# Recognition of a DUF930 protein by a minibinder

The target was a DUF930 domain-containing protein from Enterobacteriaceae.

Target sequence: MKNVLNISRSIKKFLIFAAVWSCAVGSACADEHVLNPAQSSYLHSLIKTELRNLDDQNYVNSNWTEAQRVAEFICRPLAQKYVKSLFPKVDKVIMDQGKTNKQRLISSTRLTGNGQYRSGNSWTPFDYECQLSEKTGKALKFNFLSK

Starting binder: QRLRRQREFQRMEQQMEKMFKQKRKQMQKQFQQQYKKSKKSKKKSKKQSNSSSGDANEVEEELRQNEREFDFMYRFQYRQMMRMYEESEAQQQQ

In silico complex, binder last:
Amino acid sequence: MKNVLNISRSIKKFLIFAAVWSCAVGSACADEHVLNPAQSSYLHSLIKTELRNLDDQNYVNSNWTEAQRVAEFICRPLAQKYVKSLFPKVDKVIMDQGKTNKQRLISSTRLTGNGQYRSGNSWTPFDYECQLSEKTGKALKFNFLSK
Amino acid sequence: QRLRRQREFQRMEQQMEKMFKQKRKQMQKQFQQQYKKSKKSKKKSKKQSNSSSGDANEVEEELRQNEREFDFMYRFQYRQMMRMYEESEAQQQQ
């Protein structure tokens, strides 16, 4: 009998394999250390709690920029609430757009970037800003940016 | 030609979502079976109601965490598919 462990590993192998090749080009892997120590500690704790698999943690910490990690782990939950409040049928919010990713920490308190949301089978791109607490690292406000 | 590639990409996403939905369902079923076995074993150890209440909350939190990780993996894979599609589209320009 194949147990849960084998199925979970199959999904994890799939994720790791795809992630490794996508970042092998090293596009903008120059990690900017804009966050202060309190913010960085909070981000690190979120990555650990959200990604229990150590290989996934190592991949994200090694291959994503600081801005990409902030967008995914700090800002995305608030982004999802914001987008669903405007468009209740939205079921997925993604904080980037593949090769045209523009996530950037403007300062320790402001992240900008591009993302997309899905309703039904249709994805809609958006630009955004996310305001961060300098004290805690939490997301304080999320909104779309105009064209 | 652009419309043809867009339809091809949409079909790829539909296939990916079907695969994830099937795997998610399998993982949920197997997790529930493991929980039932664990609950039978724990039935013999202690009678504390708080312990019993804590187990239900812990299981619910575990399920929510599994859902969050699965959703992360879906989003991650979708982004990889977009990058591959953009690479393929750029090469078609010649």

Every structure and outcome here came from predicting the complex and scoring its interface by computer, not from measurement.

## Around the target's Arg118 and Trp123

The first step made E17D, R68A, Y78F and Q80M in the binder. Glu17 and Arg68 had formed salt bridges with target Arg118 and Glu50, respectively. Tyr78 had rested on target Ile94 and Trp123, hydrogen-bonding to the latter, while Gln80 had no steady partner. Computed binding went down sharply. Asp17 kept its bridge and Met80 grazed target Tyr59, but the Glu50 bridge and the tyrosine's hydrogen bond vanished, possibly contributing to the decline.

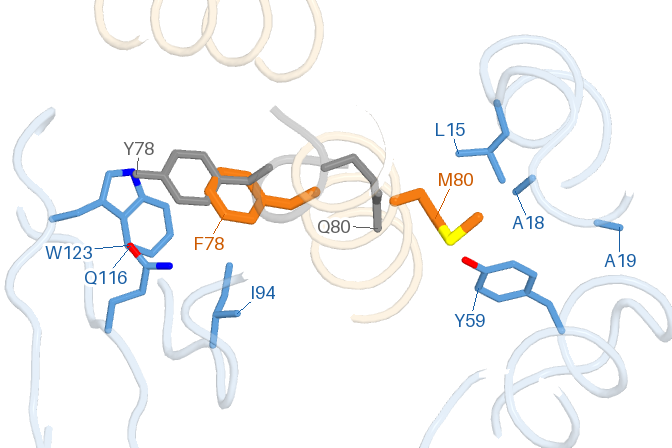
Y78F and Q80M near target Tyr59, Ile94 and Trp123, with old side chains gray, new ones orange and target residues blue. Here and below, any dashes link polar atoms that lie close in one sampled model; some don't hold up in repeat predictions, and the text doesn't count them.

Next came E13L, M27L, Q30N and F70W. Glu13 had engaged target Arg118 and Trp123, Met27 and Gln30 had lain by target Ile11 and Ile7, and Phe70 had no lasting contact. The variant came out far behind in the prediction. The binder shifted, and none of the new residues held the target. Leucine's inability to reproduce Glu13's salt bridge and hydrogen bond was one plausible cause.

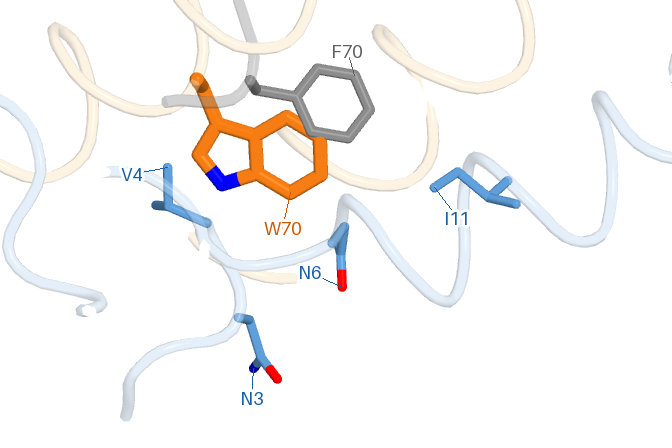
F70W near target Asn3, Val4, Asn6 and Ile11.

## Charged and aromatic contacts along the second helix

Step three combined K23W, Q26I, R68H and R75E. Lys23 had brushed target Ser10, Gln26 had been free, and Arg68 and Arg75 had paired with target Glu50 and Glu72. The calculation strongly disfavored the set and gave no reliable placement. Putting an acid opposite target Glu72 may have replaced attraction with repulsion.

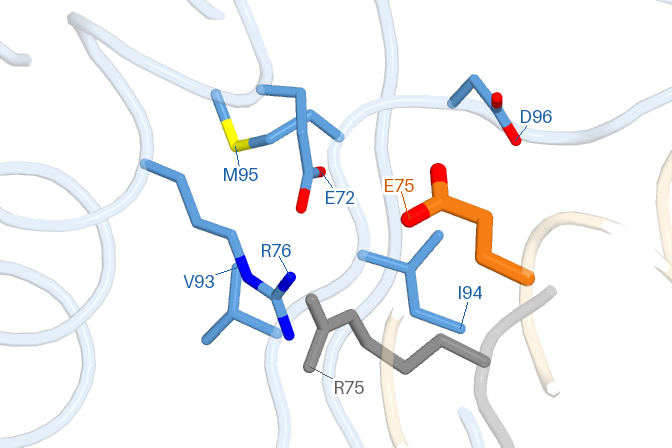
R75E beside target Glu72, Arg76 and Ile94.

Q26L and D71L replaced the unengaged Gln26 and the aspartate paired with target Lys92. The result was far inferior by the score, and its binding geometry was uncertain. Leucine could not offer the lysine a countercharge, although that loss alone might not explain so large a drop.

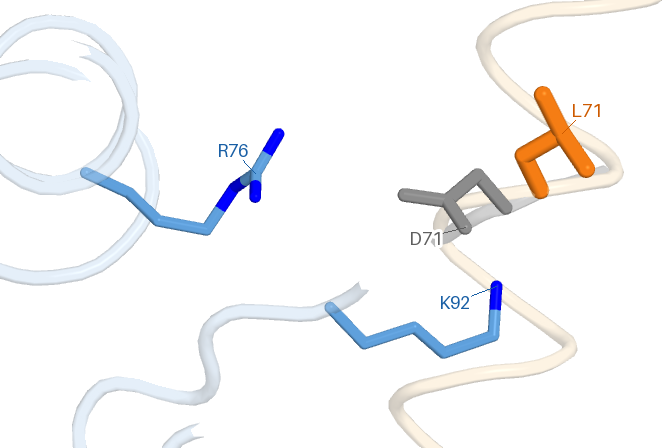
D71L overlaid on the baseline pose, near target Arg76 and Lys92.

R68F and M73L altered the arginine paired with target Glu50 and the methionine lying against target Leu15. They were expected to reduce affinity greatly. No dependable complex emerged, but phenylalanine was plausibly a poor partner for the glutamate.

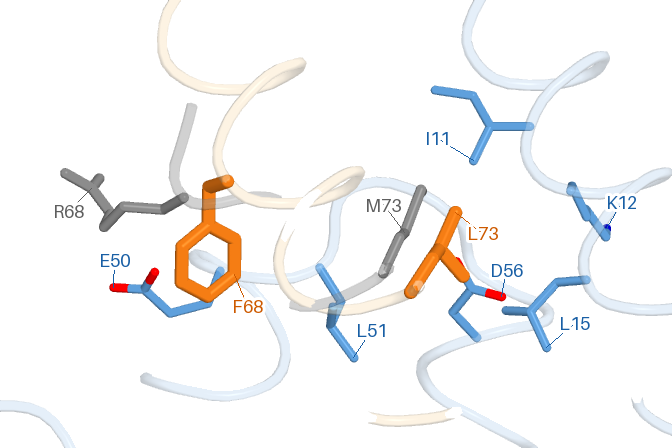
M73L and R68F near target Leu15, Glu50 and Leu51.

Step six introduced E62K and F72L. Glu62 had bridged to target Arg52, while Phe72 had nestled among target Leu51, Trp64, Glu72 and Phe73. Computed binding fell steeply, leaving the pose unresolved. Either repulsion from the arginine or poorer filling of the largely hydrophobic pocket could have been responsible.

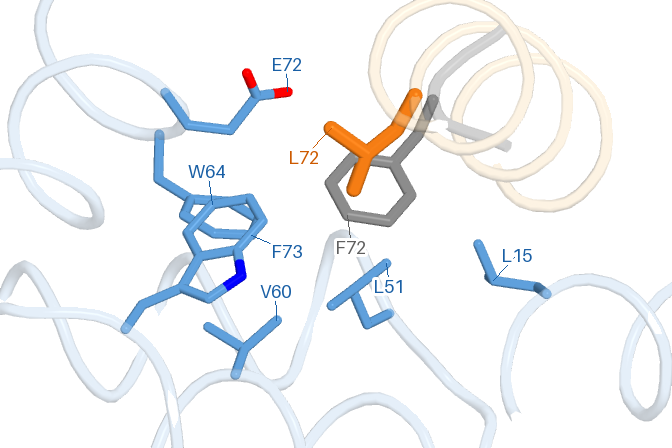
F72L overlaid on the baseline pose, among target Leu51, Trp64 and Phe73.

E69Q and F72I changed the same phenylalanine together with Glu69, which had held both the side chain and backbone of target Arg52. This pair finished far behind in the prediction, without a trustworthy pose. Like leucine, isoleucine may have lacked the ring's broad packing surface, though neither was tested alone.

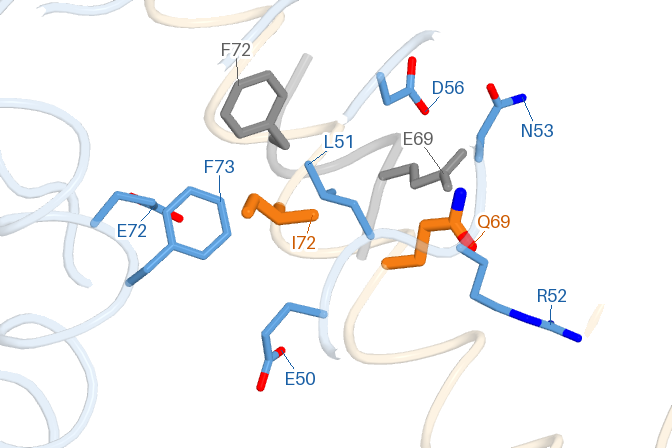
F72I and E69Q near target Leu51, Arg52 and Phe73.

In step eight, E69V and Y74A replaced that glutamate and a tyrosine that had leaned on target Lys92 and hydrogen-bonded to target Arg118. The calculation heavily disfavored them and could not place the binder with confidence. Both smaller side chains lacked polar groups, which probably cost contacts at both sites.

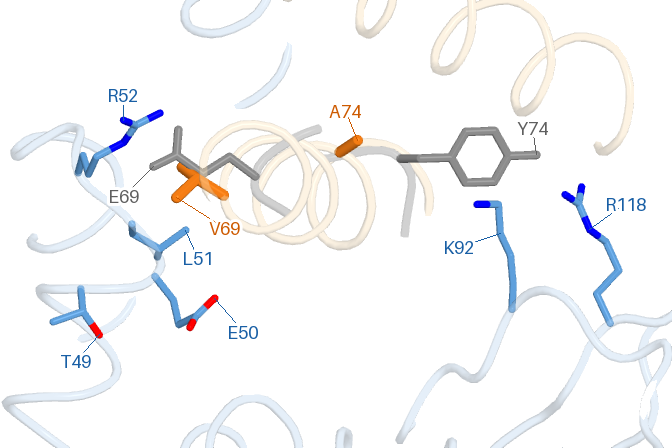
E69V and Y74A overlaid on the baseline pose, near target Arg52, Lys92 and Arg118.

E17D and R75G then changed the salt-bridge partners of target Arg118 and Glu72. A large reduction in affinity was expected, and the new contacts were unclear. Glycine removed Arg75's charge and its packing against target Ile94, and may also have loosened the helix.

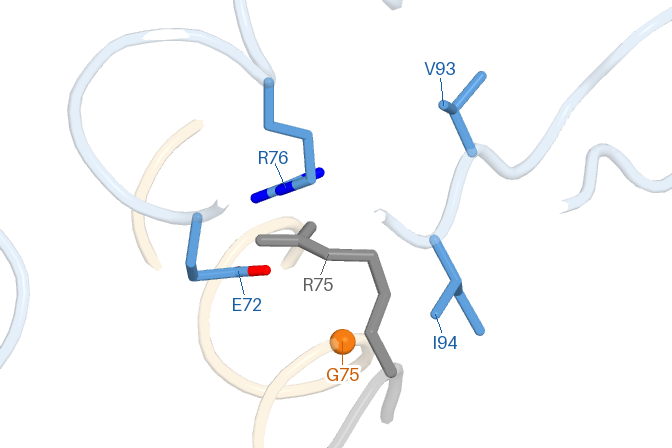
R75G beside target Glu72, Arg76 and Ile94.

Step ten made D71E, R75N, F76I and R79N. Asp71 had paired with target Lys92, and Phe76 had touched target Tyr59. Both arginines had bridged to target Glu72, with Arg79 also reaching target Asp96. The design was greatly inferior by the score and had no convincing placement. Short, neutral asparagines probably served this acidic patch poorly.

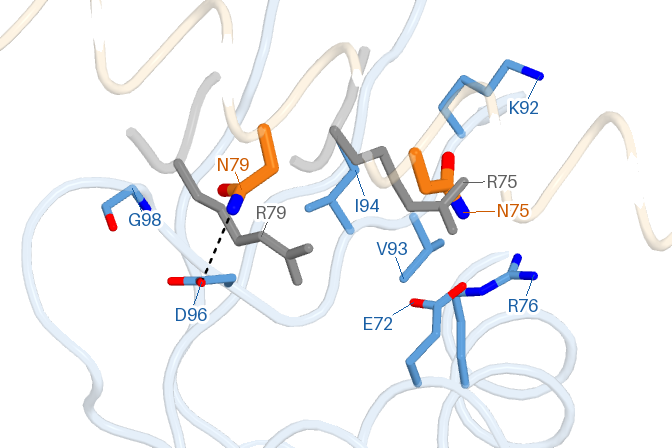
R79N and R75N near target Glu72, Ile94 and Asp96.

## Beside the target's strands

E17Q and Q80S neutralized the partner of target Arg118 and shortened a glutamine with no steady contact. Computed binding went far down, and the arrangement became uncertain. Losing a negative charge beside the arginine was the more evident explanation.

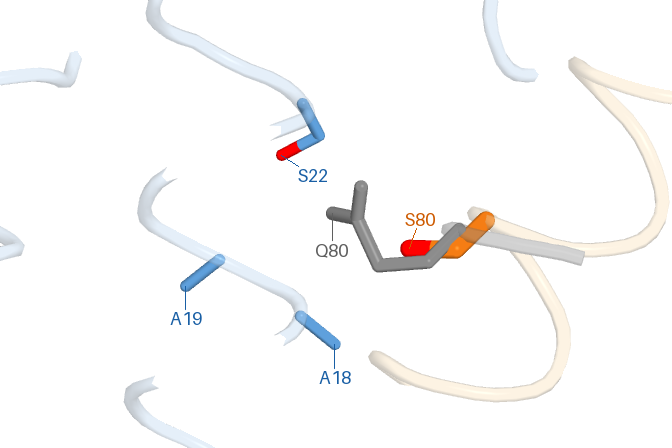
Q80S overlaid on the baseline pose, near target Ala18, Ala19 and Ser22.

D71E and Q77S lengthened the acid paired with target Lys92 and trimmed a glutamine that had skimmed target Phe14 and Ala18. The calculation strongly disfavored the pair, yielding no reliable pose. The contacts did not explain why such mild mutations cost so much.

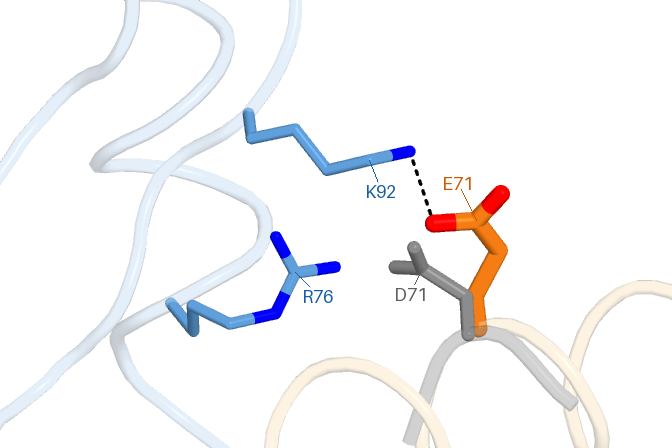
D71E beside target Arg76 and Lys92.

Step thirteen, still from the starting design, combined E17D and Y74W. Both old residues had made polar contacts with target Arg118, and Tyr74 had also rested on target Lys92. Computed binding went up, and this variant became the baseline. Asp17 retained its salt bridge, while Trp74 spread across target Lys92, Arg118 and Trp123, although Asp71 lost its bridge to that lysine. The broad indole probably suited these long cationic side chains and their aromatic neighbor, but its effect was not separated from that of E17D.

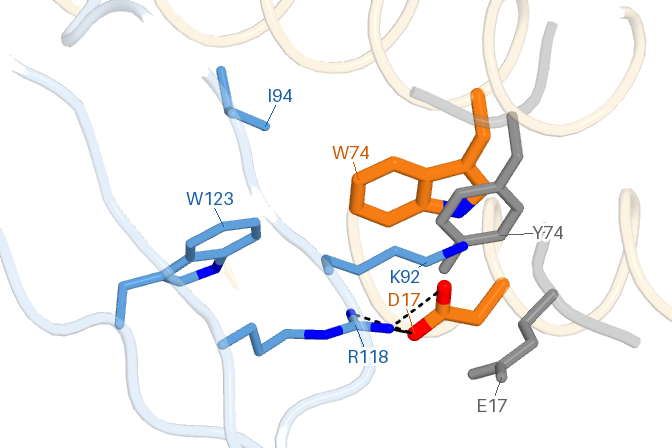
Y74W and E17D near target Lys92, Arg118 and Trp123.

## The target's Arg52 loop

E69Q and M82R followed. In the new baseline, Glu69 had lain along target Glu50, Leu51 and Arg52, bonding to the arginine, and Met82 had touched target Gln97 and Gly98. The prediction came out about level, so neither mutation was kept. The binder shifted, leaving Gln69 only skimming the loop and Arg82 unengaged. A new hydrogen bond from Gln65 to target Arg52 may have offset the losses.

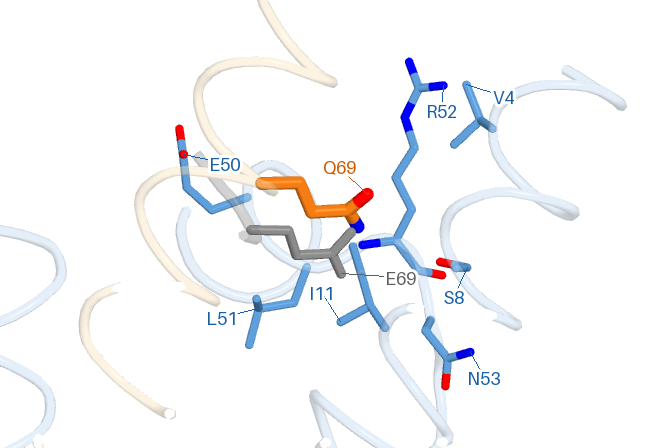
E69Q near target Glu50, Leu51, Arg52 and Asn53.

Step fifteen repeated E69Q and M82R alongside R68S and F76Q. Arg68 had bridged to target Glu50, and Phe76 had rested against target Ser22 and Tyr59. This design came out ahead in the prediction, and all four mutations entered the baseline.

In the shifted pose, Ser68 hydrogen-bonded to the backbone and side chain of target Glu50. Gln69 bonded to target Asp56 and the backbone of target Arg52 and Asn53. Arg64 took over the Glu50 bridge, and Phe72 gained contact with target Asp56 and Val60. Gln76 made only glancing contacts, and Arg82 no steady ones. Since E69Q and M82R had been neutral together, the gain apparently required R68S, F76Q or both. Smaller side chains may have let the helix settle against the loop, where glutamine could both donate and accept hydrogen bonds.

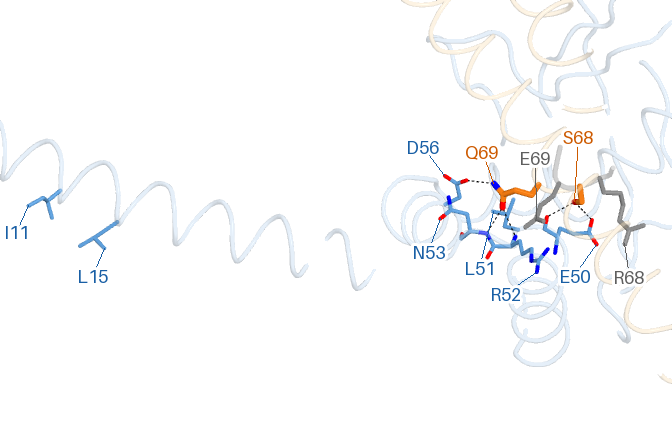
E69Q and R68S beside target Glu50, Arg52, Asn53 and Asp56.

N66D and Y78F altered residues that had hydrogen-bonded to target Arg52 and Trp123, respectively. Computed binding was essentially unchanged, and the baseline stood. As the binder moved, Asp66 gained a bridge to target Arg52 while Glu62 lost its own, perhaps an even trade. Phe78 preserved the ring packing, suggesting that the hydroxyl was dispensable here.

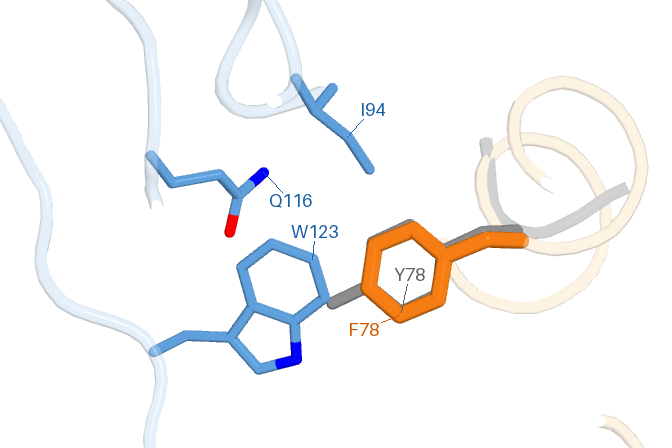
Y78F near target Ile94, Gln116 and Trp123, with the old binder overlaid on the new pose.

## The interface as a whole

The best design came from step fifteen and carried E17D, R68S, E69Q, Y74W, F76Q and M82R. It was far superior to the start by the score, with a confidently predicted interface.

Final binder: QRLRRQREFQRMEQQMDKMFKQKRKQMQKQFQQQYKKSKKSKKKSKKQSNSSSGDANEVEEELRQNESQFDFMWRQQYRQMRRMYEESEAQQQQ

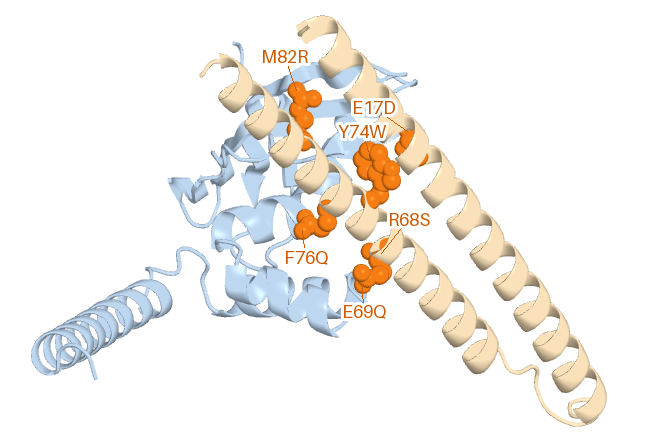
The final complex, with the target pale blue, the binder pale orange and side chains changed from the start as orange spheres.

Because mutations always came in groups, individual preferences remained inferences. The predictions favored aromatic binder residues at three sites: Phe72 against target Leu51, Trp64 and Phe73; Trp74 across target Lys92, Arg118 and Trp123; and a ring at 78 against target Ile94 and Trp123. Around these, they favored acids at binder positions 13 and 17 for target Arg118, and arginines at 75 and 79 for the patch formed by target Glu72 and Asp96. Along the target's Arg52 loop, a small polar residue at 68 accompanied by glutamine at 69 suited the modelled fit.

Changes to avoid, judging from the disfavored combinations, were aliphatic replacements for Phe72, alanine at 74, nonpolar residues at 68, and loss or reversal of charge at 13, 17, 62, 75 or 79. Variants that replaced Asp71 were also disfavored, even though the best design did without its salt bridge.